# Antibody Fv variants against ferrous iron transport protein A

The target is bacterial ferrous iron transport protein A: MIEKFLADLAPGEEGEIVSLGGGHGFQARLRAMGIVEGQRVRKLSRIRWGGPIILIVNRAQVAVGRGMARKITVRIDDDD

The starting Fv, numbered sequentially along each chain: VH: QVQLVQSGAEVKKPGASVKVSCKAFGYTFTRHAIHWVRQAPGQGLEWVGWITPYSGYTNYAQKFQGRVTMTRDTSISTAYMELSRLRSDDTAVYYCARERNSFAALAIWGQGTMVTVSS VL: DIQMTQSPSSVSASVGDRVTIACRASESIDKYLNWYQQRPGKAPQLLIYAASTLRSGVPSRFSGSGSGTDFTLTINSLQPEDFATYYCQQNDDMPYTFGGGTKLEIK

All structures and binding changes here come from computation, not experiment.

## Design 1

With heavy-chain Y54->R/G56->L/R100->G and light-chain Y96->L, affinity will probably fall below that of the start, our initial reference. There, heavy-chain Y54 rests against target R40 and heavy-chain R100 against target D79. The variant has no reliable pose, but an arginine facing R40 could be repelled.

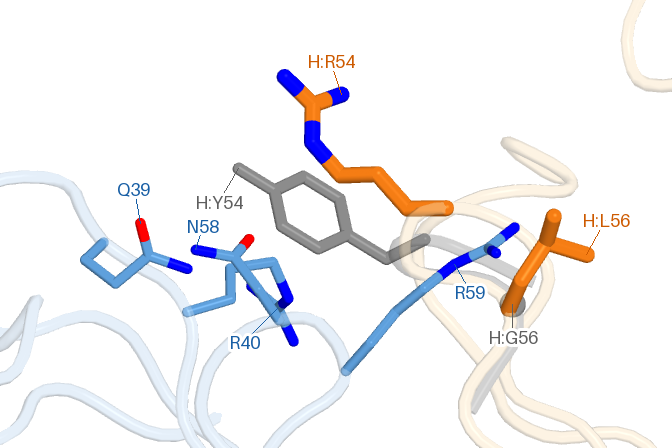
Heavy-chain Y54->R/G56->L overlaid on the reference pose near target R40 and R59, with old side chains gray, new ones orange and target residues blue. Only one of the repeated predictions is pictured each time, with dashes for its possible hydrogen bonds; the text counts only contacts that most of the models share.

## Design 2

If heavy-chain Y54->R and light-chain D30->L/Y49->D/R55->K were made, binding would probably be compromised. Besides putting arginine near target R40 again, this removes an acid lying against target R46. Both look electrostatically unfavorable, though the new contacts are uncertain.

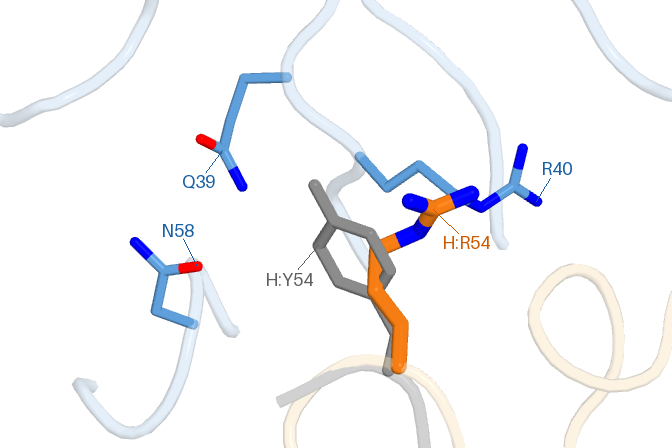
Heavy-chain Y54->R beside target Q39, R40 and N58.

## Design 3

With heavy-chain R100->K/N101->R and light-chain R55->H, the modelled association seems to deteriorate. Heavy-chain R100 and N101 originally touch target D79 and D77, respectively. Positive side chains ought to suit those acids, and without a dependable pose the loss goes unexplained.

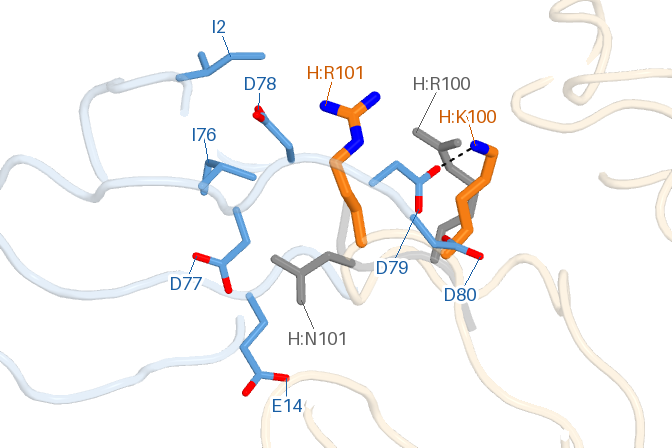
Heavy-chain R100->K/N101->R near target D77, D78 and D79.

## Design 4

Given heavy-chain R31->S/E99->D/N101->Q/S102->I, affinity will probably decrease. The reference has salt bridges from heavy-chain R31 to target D77 and heavy-chain E99 to target R42. Serine cannot make the first, and the shorter aspartate may miss the second, although the variant cannot be placed confidently.

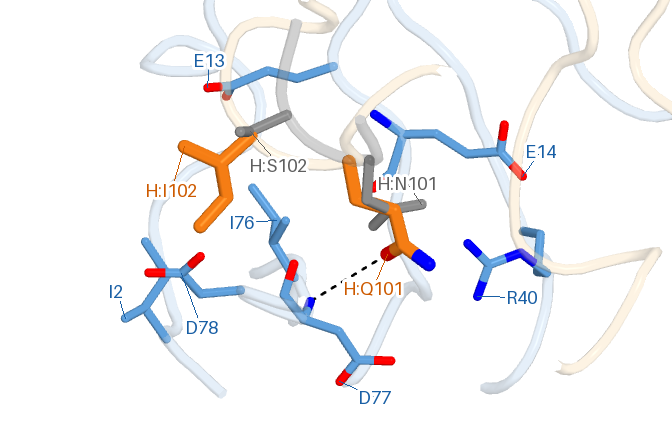
Heavy-chain N101->Q/S102->I near target E13, I76 and D77.

## Design 5

If heavy-chain W50->L/S102->I/A104->P and light-chain M94->L were made, binding would probably be greatly improved. Heavy-chain S102 only grazes the target, whereas isoleucine nestles against target I2, I76 and D78, plausibly burying a hydrophobic patch. Heavy-chain P104 meets target G12 and E13 and may stiffen CDR-H3.

Light-chain L94 still touches target L44, while heavy-chain L50 gives up tryptophan's packing against target R42 and I56, so not every edit need be helping. All four carry forward as the new reference.

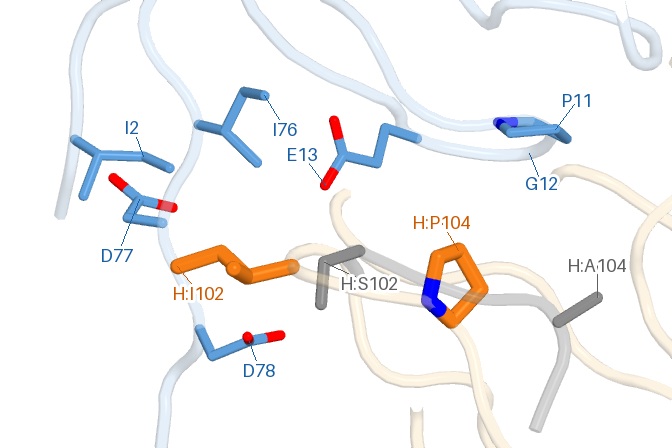
Heavy-chain S102->I/A104->P with target I2, G12, E13 and I76.

## Design 6

With heavy-chain E99->D/N101->Q/F103->A/A105->G, the predicted association deteriorates sharply. In the reference, the first three positions supply a salt bridge to target R42, a hydrogen bond to the target D77 backbone and packing against target A10. Changing side-chain lengths could disturb all three, but no trustworthy pose emerges.

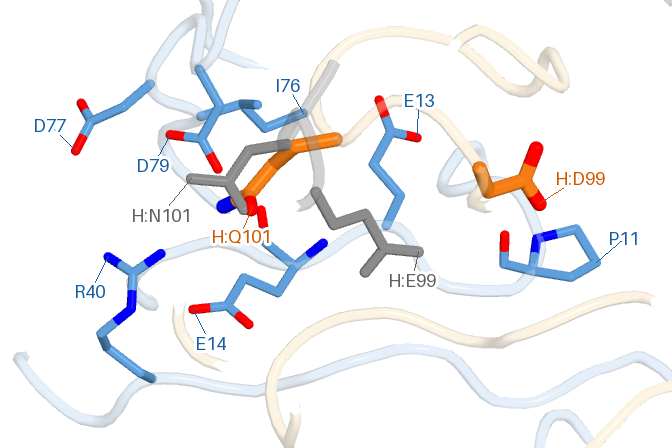
Heavy-chain E99->D/N101->Q near target E13, E14 and D77.

## Design 7

In the event of heavy-chain L50->W/P53->T/F103->R, affinity will probably increase substantially. Tryptophan covers target R42 and L44 where leucine hardly reaches, and its broad ring is a natural partner for arginine. Unedited heavy-chain Y54 gains contacts with target E14, V41 and the R42 backbone.

Heavy-chain R103 loses the packing against target A10 but keeps the backbone hydrogen bond to target E13, and heavy-chain T53 makes no lasting contact. The edits share the credit, and this becomes the reference.

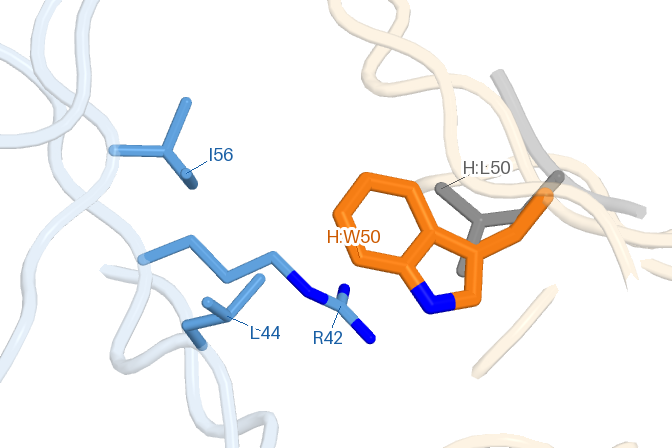
Heavy-chain L50->W with target R42, L44 and I56.

## Design 8

If heavy-chain R103->G and light-chain E27->D/Y32->H were made, binding would probably be badly compromised. Glycine loses the backbone hydrogen bond to target E13, perhaps by loosening the loop. The shorter acid no longer bridges to target R46, and histidine touches target P11 but not A10.

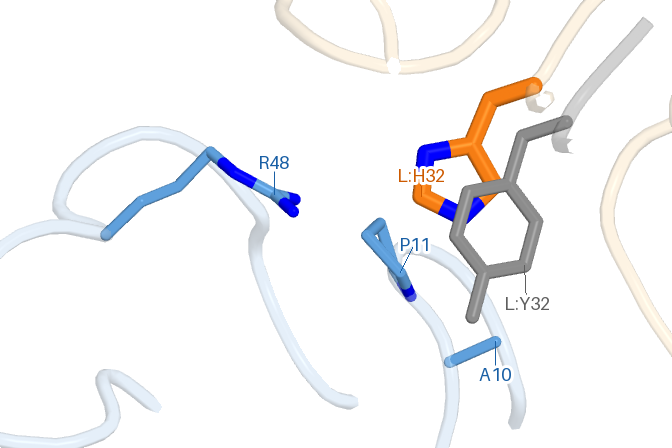
Light-chain Y32->H beside target A10 and P11.

## Design 9

With heavy-chain R98->F/I102->N and light-chain E27->W/D93->N, the computed association seems much weaker. Its geometry is unresolved, but a polar residue now replaces the isoleucine facing target I2 and I76. The light-chain edits also remove acids that pair with target R46 and R48. Either could hurt.

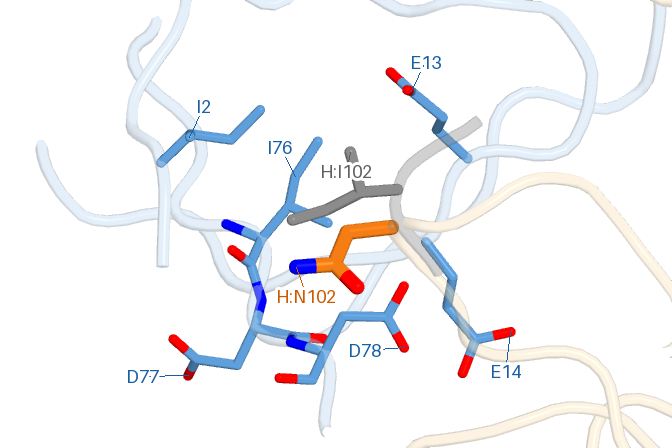
Heavy-chain I102->N overlaid on the reference pose near target I2, I76 and D78.

## Design 10

Given heavy-chain R31->K/Y54->R/N101->G, affinity will probably drop steeply. Lysine preserves the salt bridge to target D77, so the other edits are likelier culprits. Heavy-chain R54 retains only the contact with target R40, losing tyrosine's wider packing and hydrogen bonds. Glycine forfeits hydrogen bonds to target D77 and D78.

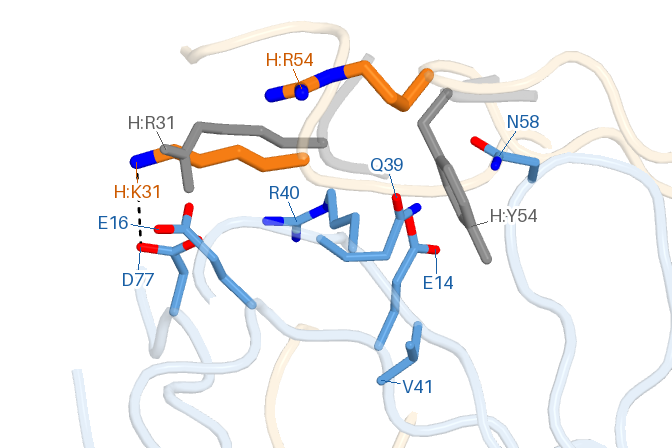
Heavy-chain R31->K/Y54->R near target R40, V41 and D77.

## Design 11

If heavy-chain S55->L/R100->K/I102->S/R103->P were made, binding would probably suffer severely. Leucine loses the hydrogen bond to target N58, and lysine lacks arginine's salt bridges to target D78 and D80. Serine bonds to target E13 but abandons the hydrophobic patch, while proline has no backbone NH to offer E13.

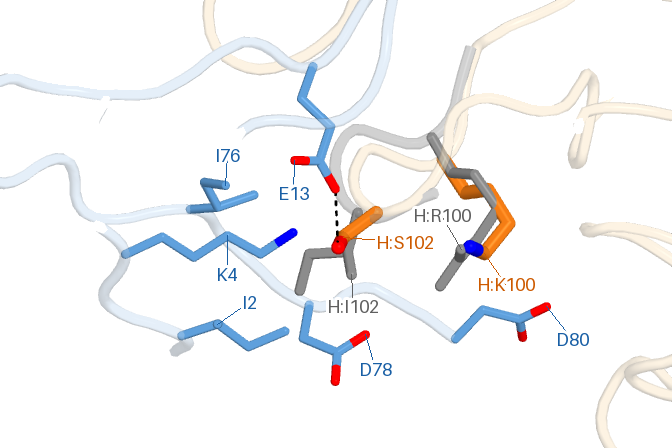
Heavy-chain R100->K/I102->S near target E13, D78 and D80.

## Design 12

With heavy-chain R31->S/N101->Q/I102->R/A107->S, the modelled association seems to weaken, despite several added polar contacts. Heavy-chain R102 keeps isoleucine's packing partners and pairs with target D78, but sits near positively charged target K4. That repulsion, plus losing heavy-chain R31's salt bridge to target D77, may outweigh the gains.

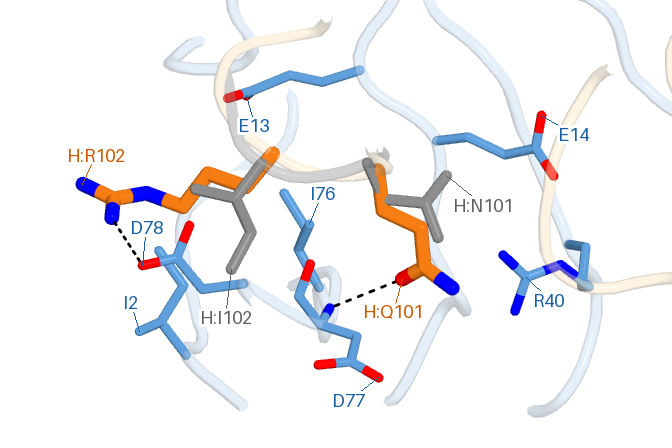
Heavy-chain N101->Q/I102->R with target I2, E14, D77 and D78.

## Design 13

In the event of heavy-chain R31->E/Y54->E and light-chain S28->Q, affinity will probably decrease greatly. Both glutamates touch target R40 without forming salt bridges, and heavy-chain E31 likely repels target D77. Tyrosine's broader contacts disappear, as does light-chain S28's backbone hydrogen bond to target R46.

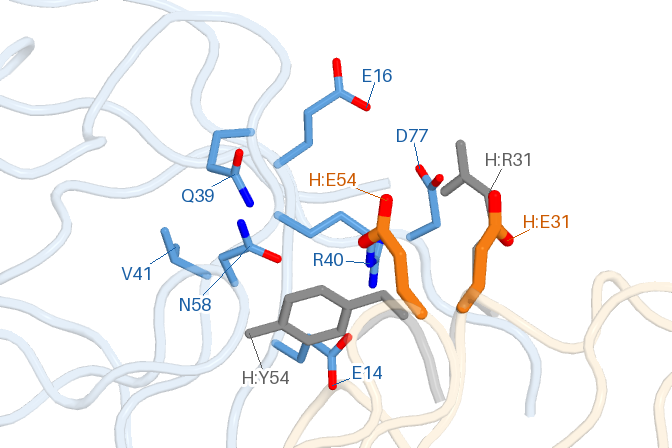
Heavy-chain R31->E/Y54->E near target E14, R40 and D77.

## Design 14

If heavy-chain R31->W/A33->S/H35->M and light-chain D92->E were made, binding would probably be impaired. Serine adds hydrogen bonds to target E14 and R42, and glutamate maintains the contacts with target R46. Tryptophan lies against target R40 and D77 but cannot replace the salt bridge to D77, which may tip the balance.

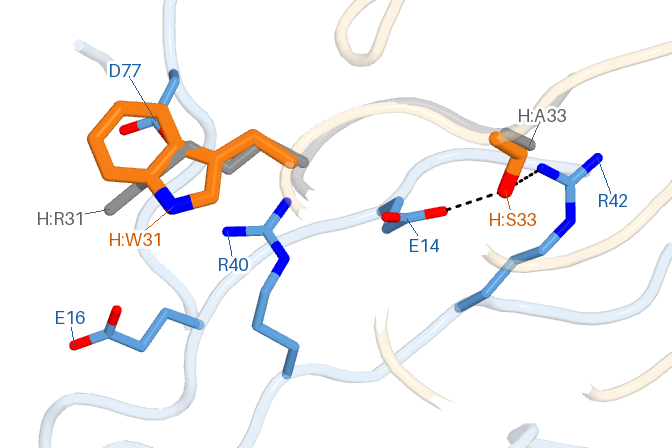
Heavy-chain R31->W/A33->S with target E14, R40, R42 and D77.

## Design 15

With heavy-chain R31->G/S55->L/Y57->E and light-chain Y32->S, the predicted association deteriorates dramatically. Glutamate gains a salt bridge to target R59 but loses target Q61. The other edits give up bonds to target D77 and N58 and most contact with target A10 and P11, apparently too much for one charge pair to repay.

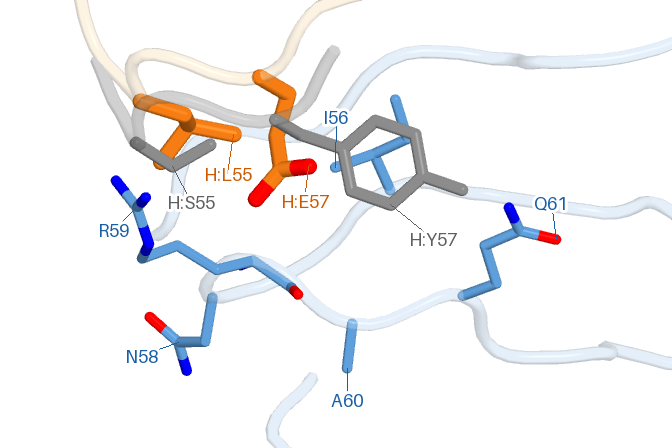
Heavy-chain S55->L/Y57->E near target N58, R59 and Q61.

## What the predictions favor

Design 7 ranks best, with far stronger predicted binding than the start. Its net edits are heavy-chain P53->T/S102->I/F103->R/A104->P and light-chain M94->L.

Its sequence: VH: QVQLVQSGAEVKKPGASVKVSCKAFGYTFTRHAIHWVRQAPGQGLEWVGWITTYSGYTNYAQKFQGRVTMTRDTSISTAYMELSRLRSDDTAVYYCARERNIRPALAIWGQGTMVTVSS VL: DIQMTQSPSSVSASVGDRVTIACRASESIDKYLNWYQQRPGKAPQLLIYAASTLRSGVPSRFSGSGSGTDFTLTINSLQPEDFATYYCQQNDDLPYTFGGGTKLEIK

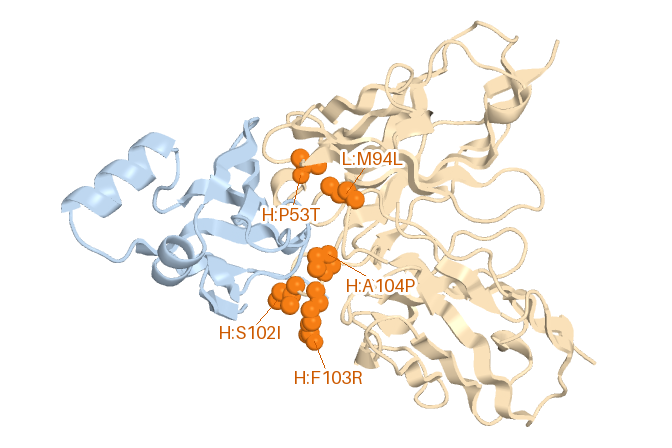
The final complex, with the target pale blue, the binder pale orange and side chains differing from the start as orange spheres.

Because edits come in groups, preferences at single positions are inferences. In CDR-H3, the predictions favor hydrophobic I102 against target I2 and I76, compact P104 against target G12 and E13, and hydrogen-bonding N101 beside target D77. Elsewhere they favor aromatic heavy-chain W50, Y54 and Y57 over the target's strands, with small, polar heavy-chain S55 at target N58.

Charges do best matched locally: heavy-chain R31 and R100 to the target's acidic tail, heavy-chain E99 to target R42, and light-chain E27, D92 and D93 to the target's R46/R48 loop. Light-chain Y32 and L94 add packing.

Avoid charge at heavy-chain 54, polar replacements for heavy-chain I102, glycine in the contacting stretch of CDR-H3, and shortening or neutralizing the salt-bridging acids.